User: The target is a bacterial YlxR domain-containing protein: MTVNSKNLPQRTCIACRQVRGKKALIRLVKTEKGIVEIDVLAKKPGRGAYLCPQKTCWESALRKDRLDYALRTRLRDDNRQALREYGRNLEES

The starting binder is a nanobody, numbered sequentially along its chain: EVQLLESGGGEVQPGGSLRLSCAASGFTIGDYETSWYRQAPGKQREWVSTINKKGRTSYAESVKGRFTISRDNAKNTLYLQMSSLRAEDTAVYYCARLDLRETRPNIIIYLVWGQGTLVTVKP

Structure prediction before any mutation:
Amino acid sequence: MTVNSKNLPQRTCIACRQVRGKKALIRLVKTEKGIVEIDVLAKKPGRGAYLCPQKTCWESALRKDRLDYALRTRLRDDNRQALREYGRNLEES
Amino acid sequence: EVQLLESGGGEVQPGGSLRLSCAASGFTIGDYETSWYRQAPGKQREWVSTINKKGRTSYAESVKGRFTISRDNAKNTLYLQMSSLRAEDTAVYYCARLDLRETRPNIIIYLVWGQGTLVTVKP
């Protein structure tokens, strides 16, 4: 008999395509001001994209148009540079 | 007030060496991911090297084996040791700090920039 069971939402990393629990991924959202931000609670309405907290996934998504396509926007250069820098601090996969 | 002040730029012959410094004030340099970028005339600013909070380093392919990023926590200073310099390394070099600002419920990620220091590699 299952004593405790949780229905945890799952999401797919846009870079590696692996399915993980939502808490294991970083959600990125485009704001109305056109800036892409980290949505910590993963509750902000609107189109979001999910990435593993791993260096390789962030490099892949930000080197090409994957994140831009997923969010249906063109990232501003300063925003892209900051997100790439954030990815460089992440663990290797 | 957070400030980053680069120094150590100048003119150098091909094959020469320079060490750039970035003095940090208003924060402890070891608590942040910090990096070097450069911008050649008429080109976009490009990433050169990063040192993370744990001291792990990474480099753009174009500078691997020639440039070394480091920091001195006692002097609160970030360094870039450049060697085997070439004409294509001519640029204004900037240090940067990765910053995270909470704007409930989100986090804004941005770079705080220094003023830059000019490196000129003579032909």

All structures and binding outcomes here are computed, not measured.

Explain what changing I to R at position 108 does to binding.

Expert: It greatly enhances predicted binding, and this variant becomes the template for further changes. In the binder's CDR3, I108 rests against the target's E37. R108 keeps that contact, adds a salt bridge to E37 and reaches the target's I35, while the binder's T103 gains a hydrogen bond to E37. A positive charge probably suits this acidic strand residue better than a hydrocarbon does.

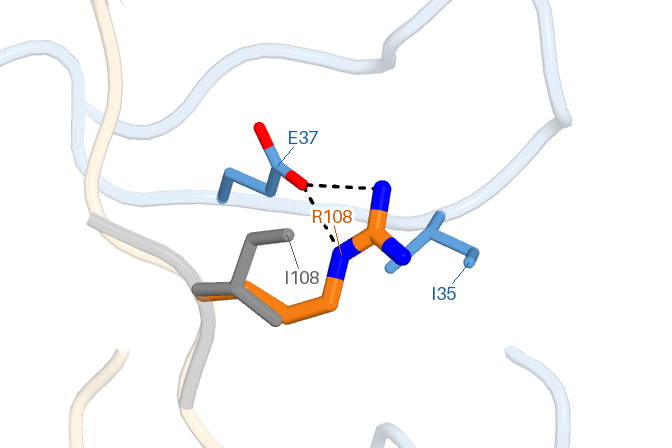
I to R at position 108, with the old side chain gray, the new one orange, and the target's I35 and E37 blue. Each close-up shows one of several predicted models, with close polar atoms joined by dashes; only those that persist from model to model count as bonds in the text.

User: How's binding affected by T to Y at position 50?

Expert: Hardly at all in the prediction, so the template stays. T50, in CDR2, hydrogen-bonds to the target's E85, whereas tyrosine lies against the target's R88 and bonds to its backbone. The binder's S35 picks up a bond to E85, which may even out the exchange.

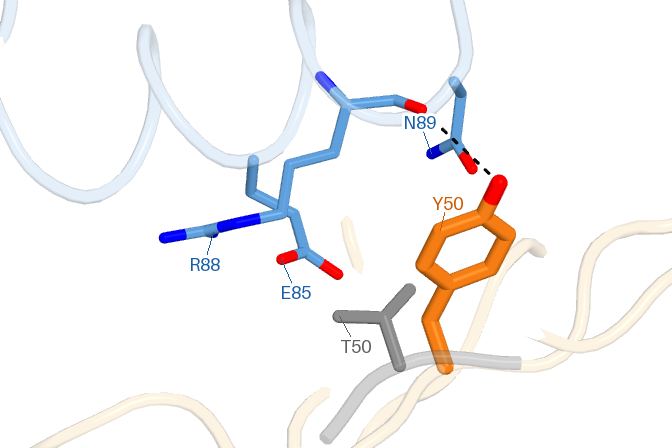
T to Y at position 50, beside the target's E85, R88 and N89.

User: What would you expect from L to I at position 98 with N to D at position 106?

Expert: Expect much weaker binding; neither change is kept. In the template's CDR3, L98 rests on the target's E85 and Y86, and N106 hydrogen-bonds to the target's E37. The variant cannot be placed reliably, so its contacts are unknown. Aspartate might repel E37, or isoleucine's branching might fit poorly.

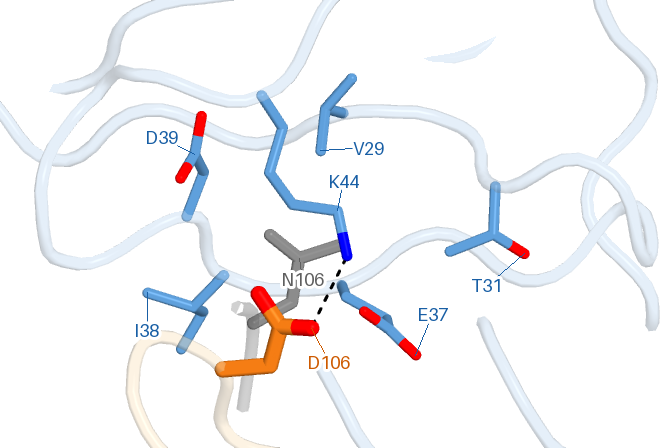
N to D at position 106, near the target's E37, I38 and D39.

User: State whether R to K at position 108 with I to Q at position 109 is favourable.

Expert: It is predicted to be strongly unfavourable, and the template stands. The binder's R108 pairs with the target's E37, while I109 nestles among the target's I38, A82, L83 and Y86. No dependable complex emerges for the variant. Lysine keeps the charge, so polar glutamine in a hydrophobic patch is the likelier culprit, though neither change is tested alone.

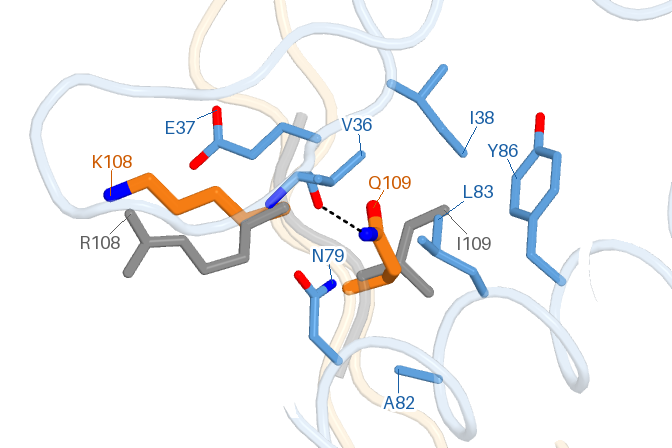
R to K at position 108 and I to Q at position 109, with the target's E37, I38, A82, L83 and Y86.

User: Explain what L to F at position 100 with L to E at position 111 does.

Expert: The pair severely impairs modelled binding and is dropped. Both CDR3 leucines lie on a target helix, L100 against Y86 and L111 against Q81, A82 and E85. The variant's placement is too uncertain to give contacts. Glutamate could be repelled by E85, and phenylalanine could be too bulky.

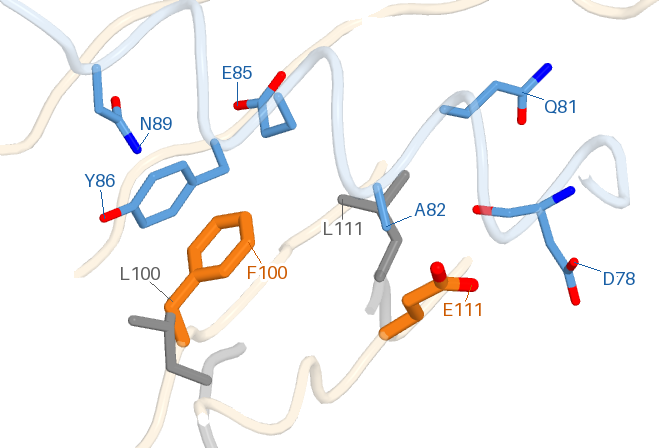
L to F at position 100 and L to E at position 111, with the target's Q81, A82, E85 and Y86.

User: How's binding affected by R to W at position 108?

Expert: Negatively, by prediction, so arginine stays. Tryptophan still leans on the target's E37 but loses the salt bridge and the contact with its I35. A new salt bridge from the binder's R56 to the target's E91 apparently does not compensate. Bulk seems a poor substitute for charge here.

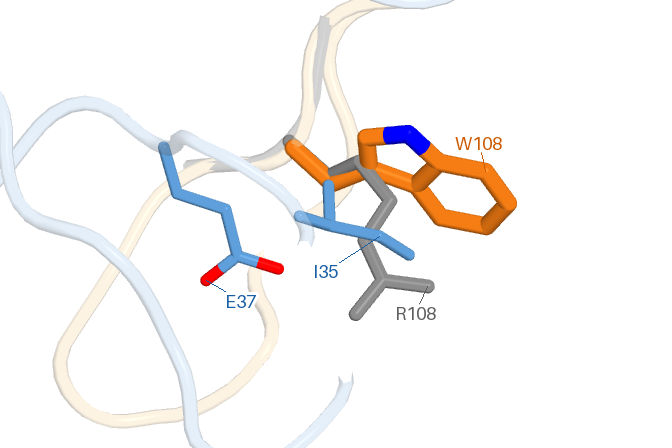
R to W at position 108, beside the target's I35 and E37.

User: What would you expect from E to Q at position 33 with P to E at position 105?

Expert: Expect stronger binding, probably; this becomes the template. In CDR1, E33 puts a negative charge near the target's E85, whereas neutral Q33 hydrogen-bonds to that residue's side chain and backbone. In CDR3, P105 only grazes the target's V40 and K44, while E105 makes a backbone hydrogen bond with V40 and a salt bridge with K44. The binder's T103 loses its hold on the target's E37. Either change, or both, could explain the gain.

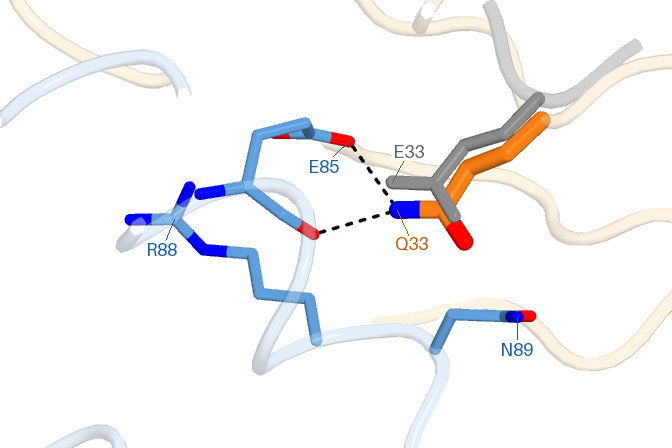
E to Q at position 33, with the target's E85, R88 and N89.

User: Is S to Q at position 58 favourable or unfavourable?

Expert: Neither; it looks neutral in the model, and the template is unchanged. S58, in CDR2, scarcely reaches the target's K55. The longer glutamine hydrogen-bonds to K55 and to the backbone of the target's R88, yet these bonds bring no clear benefit.

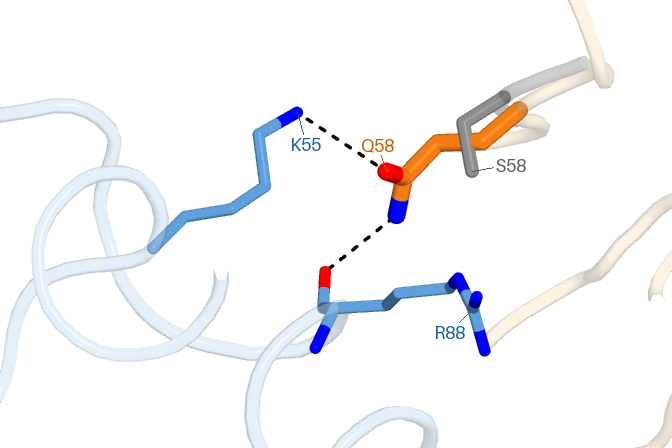
S to Q at position 58, beside the target's K55 and R88.

User: Explain what E to R at position 105 with N to S at position 106 does.

Expert: The pair leaves predicted binding about the same and is not adopted. R105 loses the salt bridge to the target's K44 but keeps the backbone bond with its V40. S106 gives up asparagine's hydrogen bond to the target's E37 and only brushes the surface. Those side-chain interactions appear dispensable.

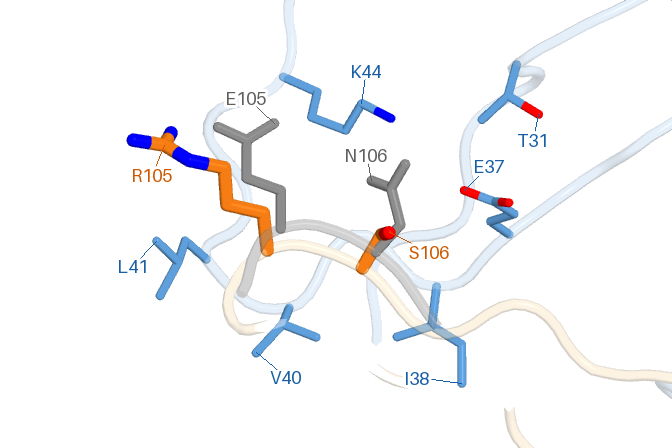
E to R at position 105 and N to S at position 106, with the target's E37, V40 and K44.

User: How's binding affected by N to D at position 52 with I to F at position 107?

Expert: Negatively in the model, so both are left behind. In CDR2, D52 turns a faint contact with the target's N89 into a hydrogen bond. In CDR3, F107 keeps the backbone bond to the target's I38 but no longer packs against it, and the binder's E105 loses its backbone bond to the target's V40. The ring may unsettle the loop, though the added negative charge could also matter.

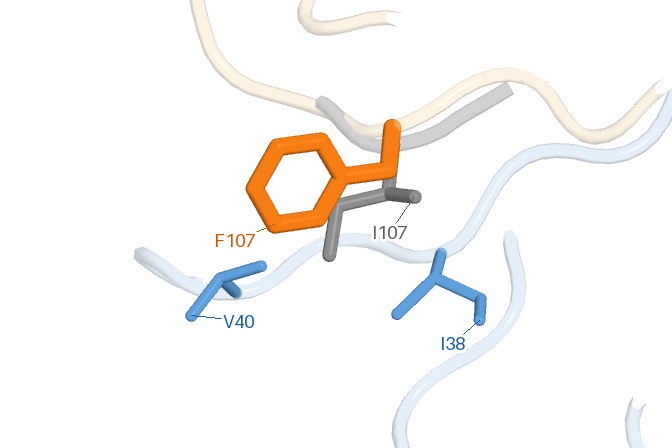
I to F at position 107, beside the target's I38 and V40.

User: What would you expect from S to D at position 35 with I to V at position 109?

Expert: Expect far weaker binding, so the template holds. S35, in CDR1, lightly touches the target's E85, and aspartate presses a like charge against it. The smaller V109 loses the target's I38 while touching its A82, L83 and Y86. Repulsion and a less filled hydrophobic patch may both contribute.

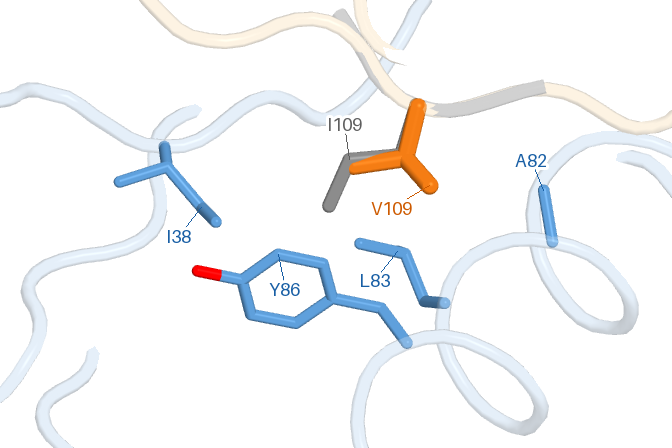
I to V at position 109, among the target's I38, A82, L83 and Y86.

User: State whether N to S at position 106 alone is favourable or unfavourable.

Expert: Neither, as predicted, and the template keeps asparagine. Serine still hydrogen-bonds to the target's E37 but no longer packs against it, suggesting that a small neutral polar residue is enough.

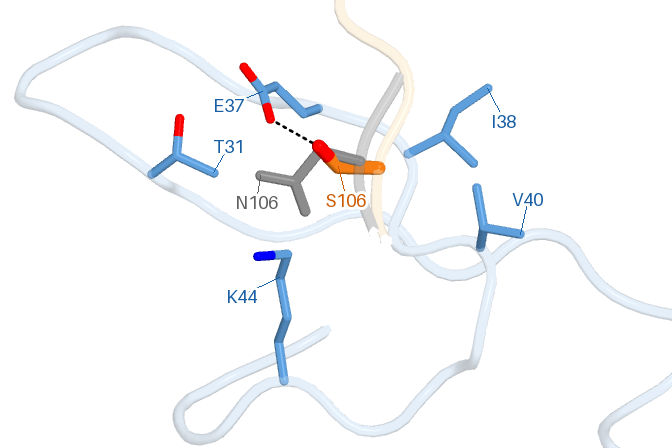
N to S at position 106, near the target's E37, I38 and V40.

User: Explain what Q to K at position 33 does.

Expert: It leaves computed binding essentially unchanged, so glutamine stays. Lysine keeps the bond to the backbone of the target's E85 and trades the one to its side chain for a bond to the target's N89. Despite the opposite charges, no salt bridge with E85 appears.

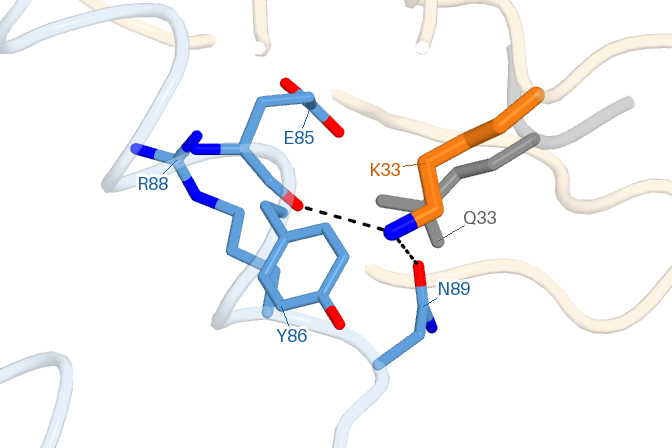
Q to K at position 33, with the target's E85, Y86 and N89.

User: How's binding affected by Q to R at position 33?

Expert: It isn't, really, in the prediction, and the template stands. Arginine bonds to the backbone of the target's E85 and Y86 but loses glutamine's bond to the E85 side chain, and the binder's L98 slips off Y86. Positive charge seems to offer nothing over a neutral hydrogen-bond donor here.

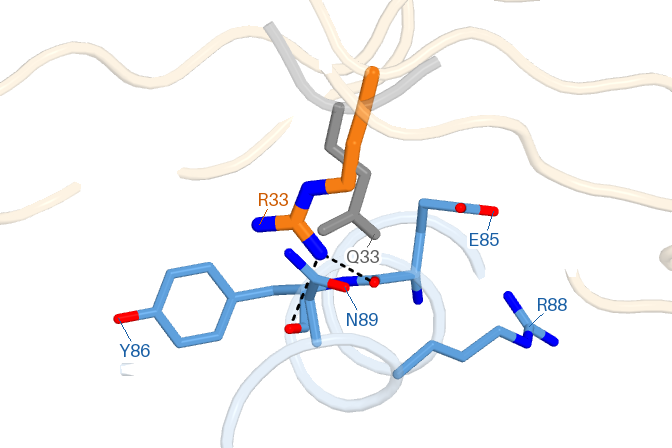
Q to R at position 33, with the target's E85, Y86 and N89.

User: What would you expect from I to V at position 109 with L to K at position 111?

Expert: Weaker binding is expected, and neither is carried forward. V109 again loses the target's I38. K111 stays against the target's Q81 and A82 and bonds to the Q81 backbone, but lacks leucine's contact with E85. Poorer hydrophobic packing at either position could be responsible.

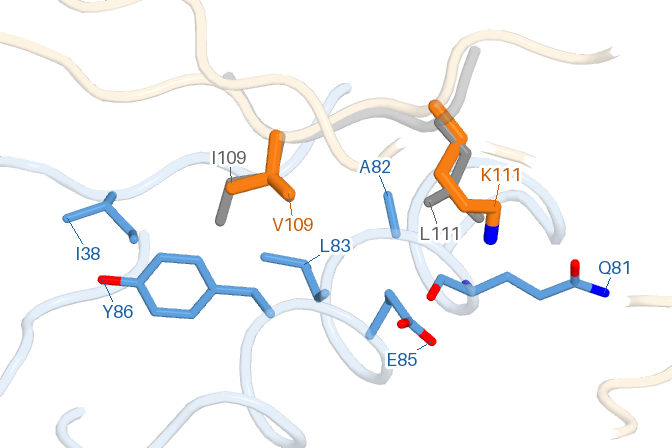
I to V at position 109 and L to K at position 111, with the target's I38, Q81, A82 and E85.

User: Is S to Q at position 58 with Y to T at position 110 favourable or unfavourable?

Expert: Favourable for predicted binding, and this becomes the template. Unlike serine, Q58 hydrogen-bonds to the target's K55 and R88 backbone, and here it also packs against R88. Position 110, in CDR3, only skims the target's A82 with either residue. Since Q58 alone is neutral, T110 seems to matter, by itself or in combination, but its contacts do not show how.

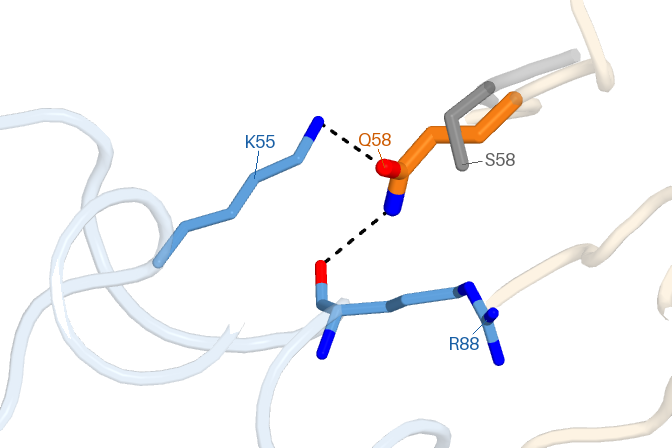
S to Q at position 58, beside the target's K55 and R88.

User: Explain what E to L at position 105 does.

Expert: It leaves modelled binding about the same, so glutamate stays. Leucine keeps the backbone bond with the target's V40 and adds contact with its L41. The backbone probably matters more than the side chain here.

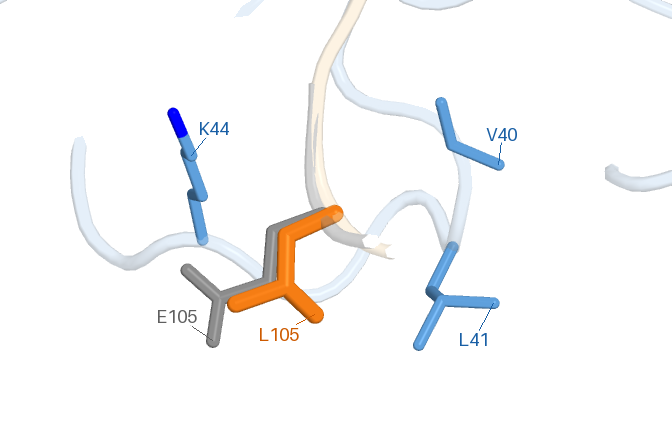
E to L at position 105, with the target's V40, L41 and K44.

User: How's binding affected by R to Y at position 104 with I to Y at position 107?

Expert: Negatively, by prediction, and the template is retained. In CDR3, R104 grazes the target's V40 and L41, while Y104 makes no lasting contact. Y107 keeps its backbone bond to the target's I38 but stops packing there, and the binder's E105 loses its bond to V40. New polar contacts with the target's E37 and E32 do not appear to compensate. The resemblance to F107 suggests that rings fit poorly, though neither is tested alone.

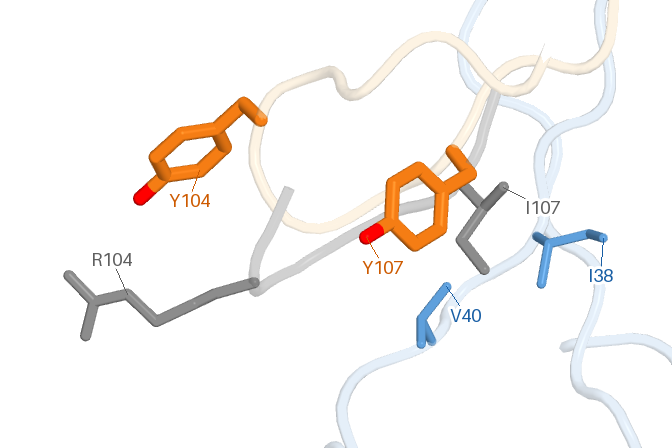
R to Y at position 104 and I to Y at position 107, with the target's I38 and V40.

User: Which design is best overall?

Expert: The current template, predicted to bind far better than the start, carries Q33, Q58, E105, R108 and T110: EVQLLESGGGEVQPGGSLRLSCAASGFTIGDYQTSWYRQAPGKQREWVSTINKKGRTQYAESVKGRFTISRDNAKNTLYLQMSSLRAEDTAVYYCARLDLRETRENIRITLVWGQGTLVTVKP

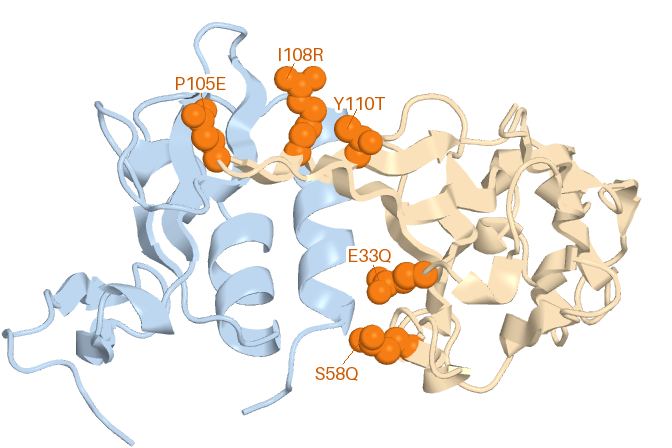
The final complex, with the target pale blue, the binder pale orange and the side chains that differ from the start as orange spheres.

User: What does this target want from a binder?

Expert: The predictions favour a CDR3 that runs along the target's strand and adjoining loop, with backbone bonds from binder positions 107 and 105 to I38 and V40, and arginine at 108 pairing with E37. They favour aliphatic side chains for packing: isoleucine at 107 and 109, and leucine at 98, 100 and 111, covering the target's I38 and its helix from Q81 to Y86.

Around the target's E85 they favour hydrogen-bond donors, supplied by the binder's Q33, Y37 and T50. Glutamine at 58 reaches the target's K55 and R88, with a gain seen only alongside threonine at 110. Binder position 105 tolerates varied side chains, 106 accepts serine, and 33 accepts lysine or arginine.

They disfavour replacing the binder's R108 with a hydrophobic residue. On the less certain evidence of paired changes, they also disfavour acidic residues at 33, 35, 106 or 111, near the target's E85 and E37, rings at 107, and smaller or polar residues at 109.